Engineer: The target is the BRCT domain of DNA ligase from Nautilia profundicola.

Target sequence: VQKTPFTGKTVVLTGTMSKPRSEIKKMLEDMGAKVSSSVSKKTDFVIYGEDAGSKYDKAKKLGVNLLSEDDMWKMLKEGK

Starting nanobody, numbered sequentially along the chain: EVQLVESGGGLVQAGGSLRLSCVASGITIANAFMAWYRQPPGNERDWVATIYKSLLLYADSVKGRFTVSRDNAKNTLYLQMNSLEPEDTATYYCWDYANDIWGQGTLVTVSS

Here is the predicted structure of the unmutated complex.
């Protein structure tokens, strides 16, 4: 049973977001997420903002789940 | 076994205030990912606010008027509702993410 929607998840942030990515990174780490700088097959989510680049493309190639920033906030709000 | 019991609802005039309580057993509130939802009469349940440790998120419709807090010694989650409006009329529920457990709700009626 997970304590939060992101507990135990490996995530990558890319693109421009509504808050500094360092703030979003800290928030996710406080929930027990691992925030990585690169996308791999072990990545659970790539969370993307505006002008997402090669990390978005790599997620699509590897079949890693893509979440928009809005999707991330919805998960934090609604737990899904 | 996790149980959540809401209280503090009632009839209040527009512009008034109420504080709702959600007493938890079977979990430690301090470490729980929890939310307040509300269900207006005849409508779907709407998200109101989320709390996890220092993370506080609010629906746009309640920002600046509602505040979530907790008392770890009493294992109780609070929703302070100020500047109440008739559209805040709803049954309010607290929810524990990890166990997917809801309280039975407390009715808030805001008259004009």

Analyst: All structures and outcomes here are computed predictions, with no binding measured experimentally.

Engineer: What happens when the binder's tyrosine 97 goes to serine?

Analyst: It is predicted to be very damaging. In CDR3, Tyr97 lies against the target's Lys3, Thr4, Pro5 and Gly79, bridging both ends of that chain. Serine is probably too small to do so, and no reliable binding pose emerges.

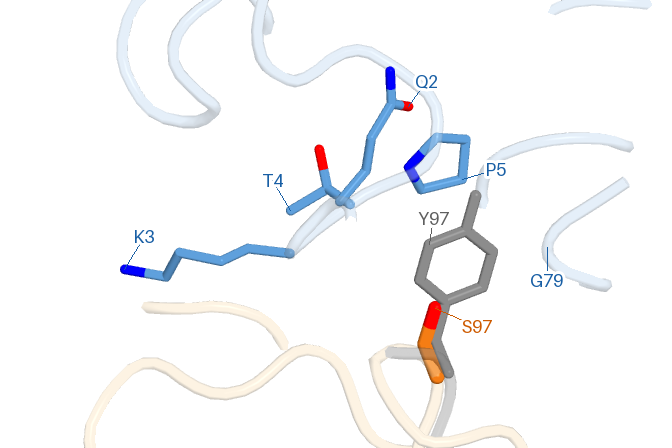
Tyrosine 97 to serine, overlaid on the parent's pose near target Lys3, Thr4, Pro5 and Gly79, with the old side chain gray, the new orange and the target blue. Each close-up shows one of several predicted models, with close polar atoms joined by dashes; some don't hold up in repeat predictions, and the text doesn't count them.

Engineer: And leucine 57 to tryptophan, in CDR2?

Analyst: That comes out ahead in the prediction and becomes the parent. Leu57 touches the target's Trp73 and Leu76, whereas Trp57 covers Leu76 and Lys77, where a broad ring plausibly suits their hydrocarbon portions. The binder's Phe33 also gains target Met31 and Gly79, and its Tyr37 reaches Lys80. In exchange, binder Thr50 loses its hydrogen bond to the Leu76 backbone, and binder Leu55 slips off Met27.

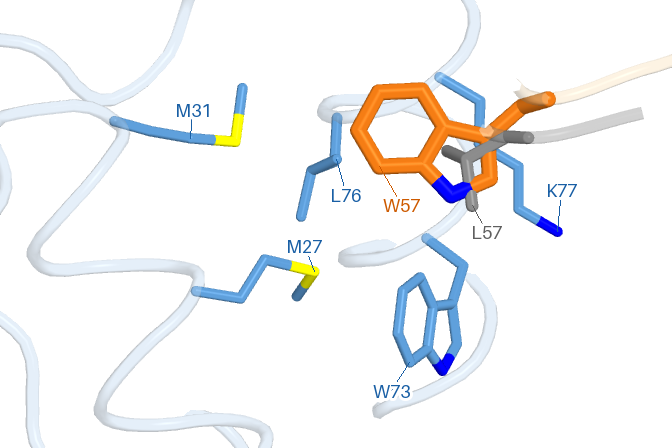
Leucine 57 to tryptophan, with target Trp73, Leu76 and Lys77.

Engineer: How about alanine 32 to serine, in CDR1?

Analyst: It is predicted to be tolerated, with no real gain, so the parent stays. Either residue hydrogen bonds to the target's Gln2 through backbone, which may explain the indifference.

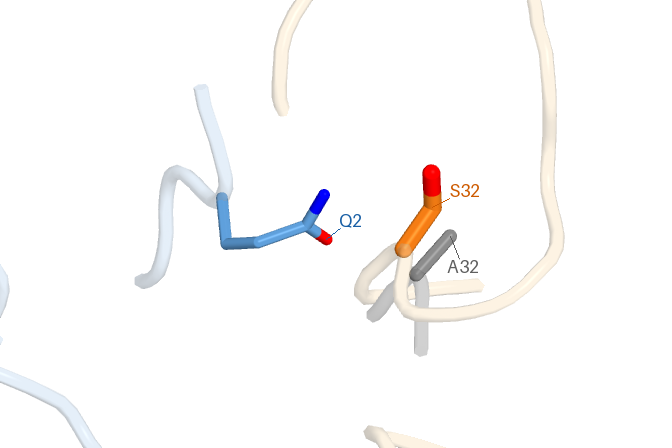
Alanine 32 to serine, beside target Gln2.

Engineer: Next is lysine 53 to leucine, in CDR2.

Analyst: The variant is predicted to bind far worse. Lys53 only grazes the target's Asp30, yet with leucine the complex becomes uncertain. Losing a positive charge near that acid might matter, but so faint a contact doesn't explain the drop.

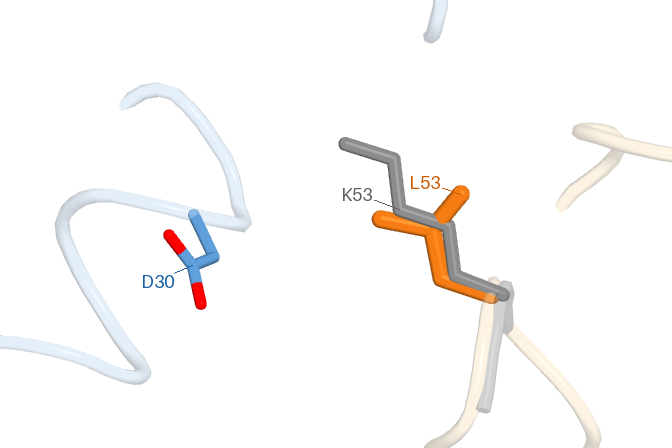
Lysine 53 to leucine, overlaid on the parent's pose near target Asp30.

Engineer: What about its neighbor, tyrosine 52 to asparagine?

Analyst: That underperforms badly in silico. Tyr52 rests on the target's Thr4 and Met31 and hydrogen bonds to the Asp30 backbone. Asparagine, which yields no dependable pose, probably lacks the reach and surface for both jobs.

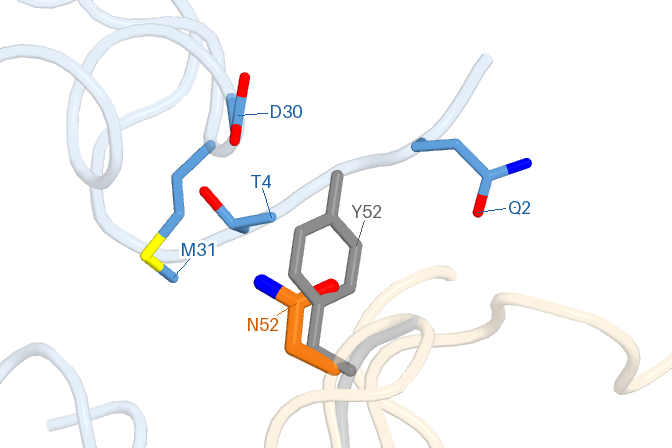
Tyrosine 52 to asparagine, overlaid on the parent's pose with target Thr4, Asp30 and Met31.

Engineer: And tyrosine 52 to lysine?

Analyst: It too is expected to be a much weaker binder, with no settled pose. Lysine is long and can donate hydrogen bonds, so the likely shortfall is a flat ring against target Thr4 and Met31.

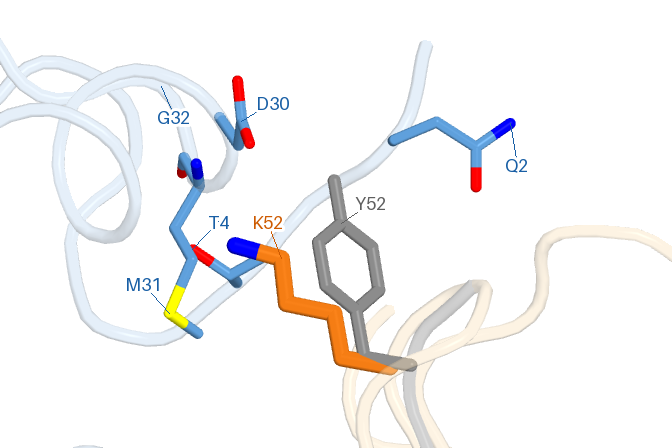
Tyrosine 52 to lysine, overlaid on the parent's pose with target Thr4, Asp30 and Met31.

Engineer: This round pairs tyrosine 52 to phenylalanine with tyrosine 97 to glutamine.

Analyst: The pair comes out far behind in the prediction and cannot be placed reliably. Phe52 keeps the ring but has no hydroxyl to offer target Asp30, while Gln97 gives up the ring against Pro5 and Gly79. Either change could be responsible.

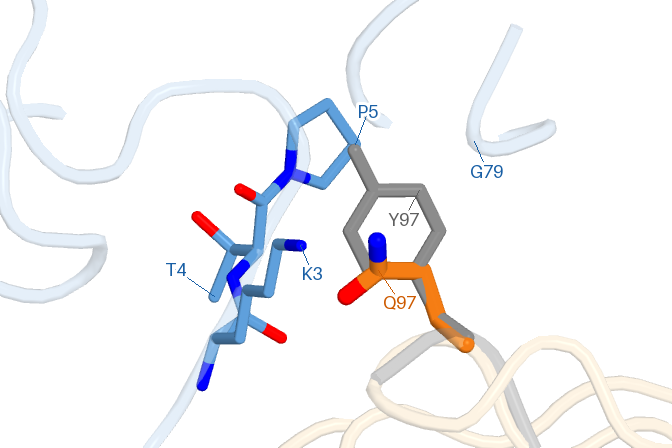
Tyrosine 97 to glutamine, overlaid on the parent's pose with target Lys3, Thr4, Pro5 and Gly79.

Engineer: What does phenylalanine 33 to isoleucine do in CDR1?

Analyst: It is predicted to be severely damaging. Phe33 nestles among the target's Thr4, Pro5, Met31, Leu76 and Gly79. Isoleucine is also hydrophobic, but its shorter, branched shape presumably fills that space poorly, and no convincing complex forms.

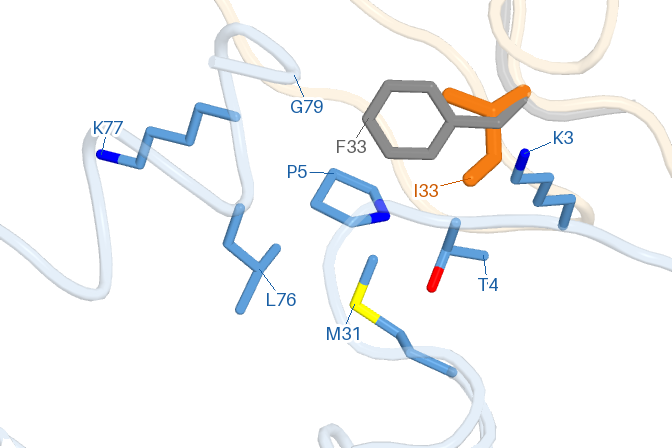
Phenylalanine 33 to isoleucine, overlaid on the parent's pose among target Thr4, Pro5, Met31, Leu76 and Gly79.

Engineer: How does tyrosine 97 to leucine fare?

Analyst: It is predicted to bind much worse, leaving the pose unresolved as serine does. Nonpolar bulk alone seems insufficient against target Lys3, Thr4, Pro5 and Gly79, which points to tyrosine's shape or reach.

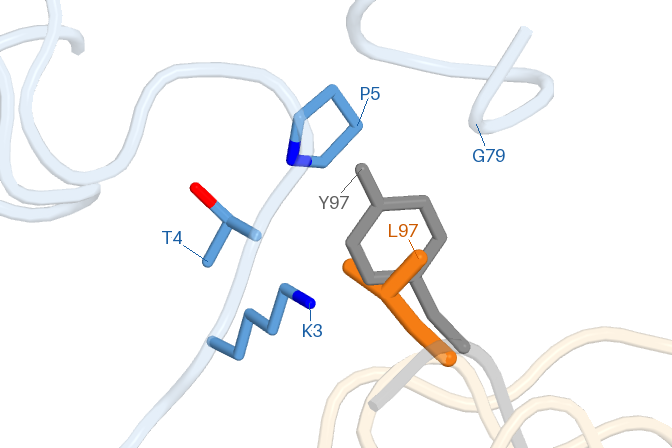
Tyrosine 97 to leucine, overlaid on the parent's pose with target Lys3, Thr4, Pro5 and Gly79.

Engineer: Also in CDR3, what about tryptophan 95 to asparagine?

Analyst: The prediction puts it far behind. Trp95 lies against the target's Gly79, and Asn95 gives no trustworthy pose. Glycine leaves backbone exposed for a ring to cover, though the tryptophan might also support the binder's own loop.

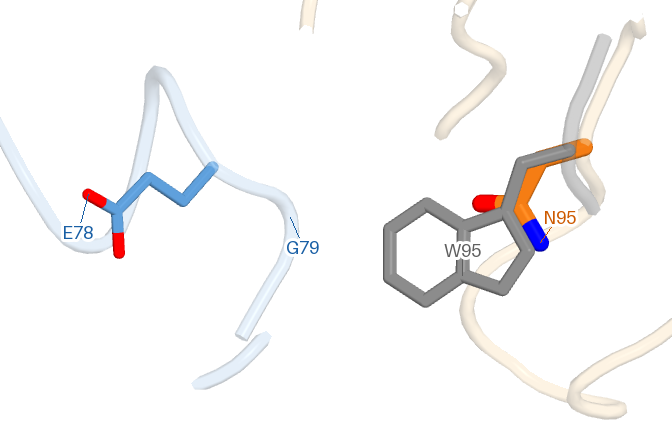
Tryptophan 95 to asparagine, with target Glu78 and Gly79.

Engineer: Now take phenylalanine 33 to tyrosine together with serine 54 to threonine.

Analyst: This outperforms the parent in silico, and both changes carry forward. Tyr33 keeps phenylalanine's packing and adds hydrogen bonds to the backbone of target Leu76, Lys77 and Gly79. A helix ends there, and such ends typically offer free carbonyls to a hydroxyl. Position 54, in CDR2, makes no lasting target contact before or after. Tyr33 is the likelier contributor, but this round cannot separate them.

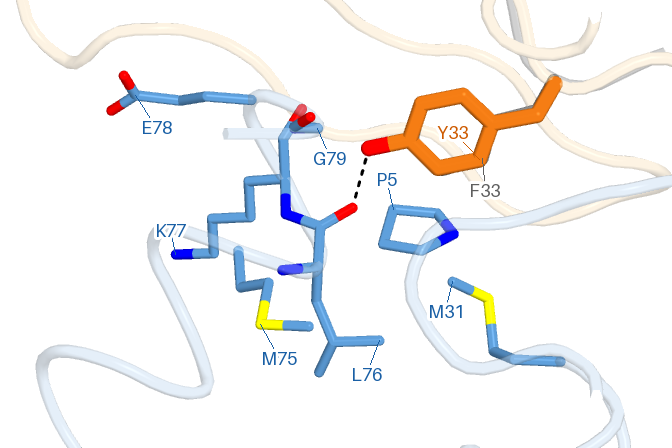
Phenylalanine 33 to tyrosine, with target Pro5, Met31, Leu76, Lys77 and Gly79.

Engineer: What about threonine 50 to aspartate with tyrosine 97 to arginine?

Analyst: Expect a far weaker binder, modelled without a reliable pose. Thr50, in CDR2, hydrogen bonds to the target's Lys77 backbone, and charged aspartate cannot donate as a hydroxyl does. Arg97 replaces the ring with a positive charge near target Lys3. Both are plausible liabilities.

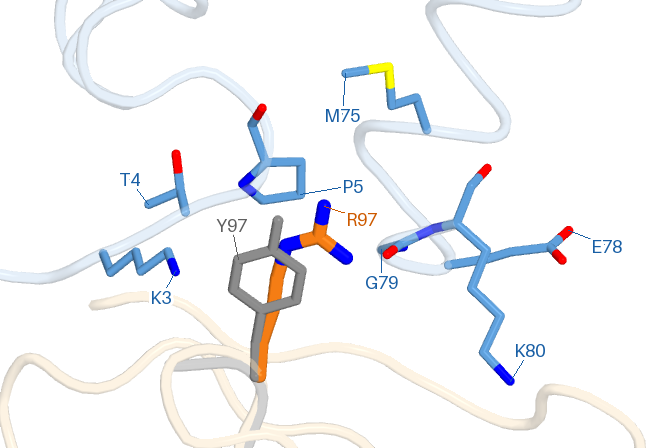
Tyrosine 97 to arginine, overlaid on the parent's pose with target Lys3, Thr4, Pro5 and Gly79.

Engineer: And leucine 55 to tyrosine, in CDR2?

Analyst: It is predicted to be advantageous and becomes the parent. Leu55 only brushes the target's Met27 and Met31, while Tyr55 lies against Met27 and Asp30 and hydrogen bonds to Asp30. A ring with a polar tip seems suited to this partly oily, partly acidic helix face. Binder Tyr52 now also presses on Asp30, binder Lys53 bonds to that residue's backbone, and Trp57 regains a lapsed contact with target Leu76.

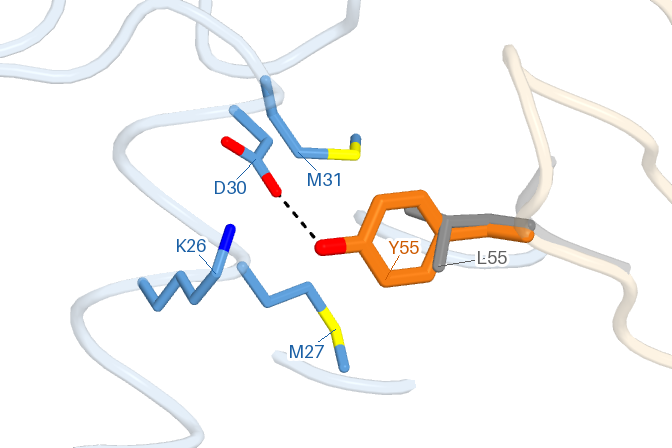
Leucine 55 to tyrosine, with target Met27, Asp30 and Met31.

Engineer: Suppose threonine 50 to tyrosine accompanies tyrosine 97 to arginine.

Analyst: That combination underperforms heavily in silico, with no clear placement. Tyr50 may be too large to preserve the bond to target Lys77, and position 97 again loses its ring. Since both threonine replacements come with Arg97, neither tells us what position 50 tolerates.

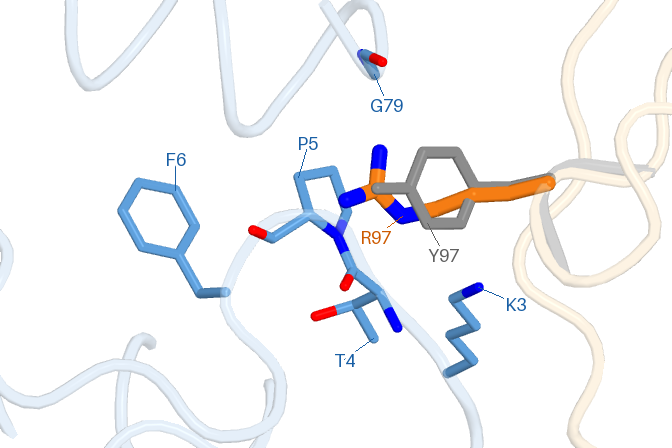
Tyrosine 97 to arginine, overlaid on the parent's pose near target Lys3, Thr4, Pro5 and Gly79.

Engineer: What follows from tryptophan 57 to valine?

Analyst: Predicted binding is far worse. Valine still touches the target's Lys77 but loses Leu76. The binder's Tyr33 also loses its bond to the Lys77 backbone, Tyr37 leaves target Lys80, and Tyr52 stops packing against Asp30. With tryptophan also ahead of leucine, a large side chain here appears to help seat the wider interface.

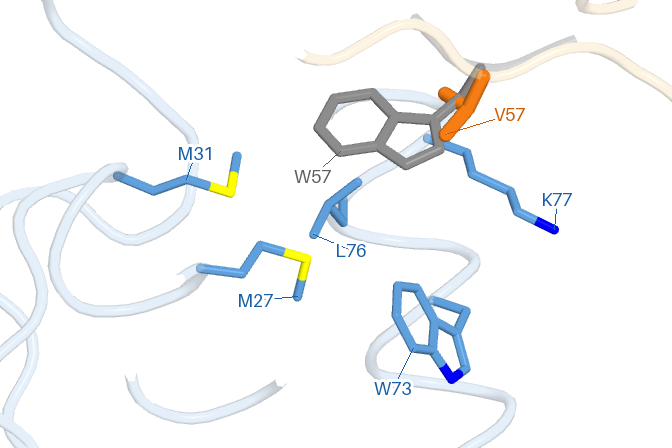
Tryptophan 57 to valine, with target Trp73, Leu76 and Lys77.

Engineer: And tyrosine 33 to histidine?

Analyst: It comes out behind in the prediction. His33 retains only the packing on target Thr4 and the bond to the Leu76 backbone. Binder Thr50 gains packing on Lys77, but Tyr37 again leaves Lys80 and Tyr52 eases off Asp30. The smaller, more polar ring probably cannot both fill the site and reach across the helix end.

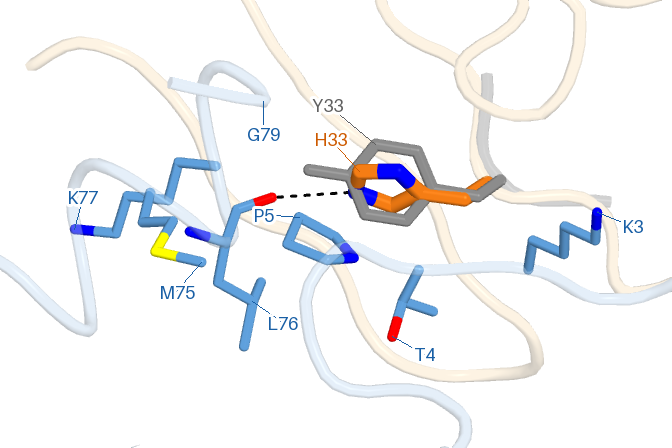
Tyrosine 33 to histidine, with target Thr4, Pro5, Leu76, Lys77 and Gly79.

Engineer: Which design is best overall?

Analyst: The one combining phenylalanine 33 to tyrosine, serine 54 to threonine, leucine 55 to tyrosine and leucine 57 to tryptophan. It is predicted to bind far better than the start, with a confidently modelled interface.

Final sequence: EVQLVESGGGLVQAGGSLRLSCVASGITIANAYMAWYRQPPGNERDWVATIYKTYLWYADSVKGRFTVSRDNAKNTLYLQMNSLEPEDTATYYCWDYANDIWGQGTLVTVSS

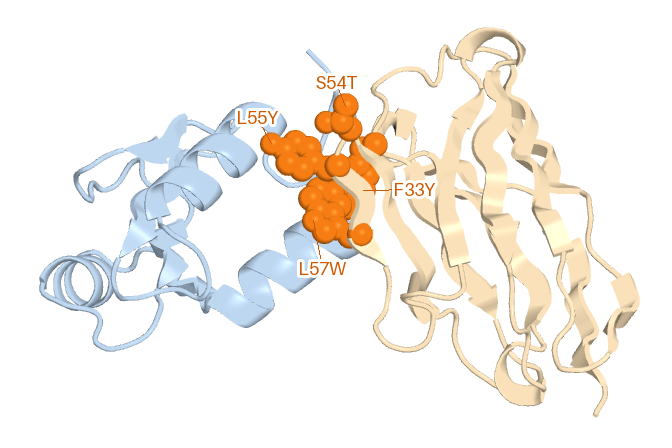
The final complex, with the target pale blue, the binder pale orange and the changed side chains as orange spheres.

Engineer: So what does this target want from a binder?

Analyst: The predictions favor large aromatic side chains, with hydroxyls where they can reach polar partners. Binder Tyr33 fills the site around target Pro5, Met31 and Leu76 while bonding to backbone at the helix end. Tyr52 and Tyr55 engage the helix bearing target Asp30, with Lys53 worth keeping beside them. Trp57 covers target Leu76 and Lys77, Trp95 covers Gly79, and Tyr97 bridges to Lys3 through Pro5.

The binder's Thr50 and framework residues Tyr37 and Trp47 add bonds to the backbone of target Lys77 and Glu78, though none is varied alone. Binder position 32 accepts alanine or serine. The predictions argue against swapping the rings at 33, 52, 57, 95 or 97 for smaller or flexible side chains, and at 33, 57 and 97 even hydrophobic substitutes fall short.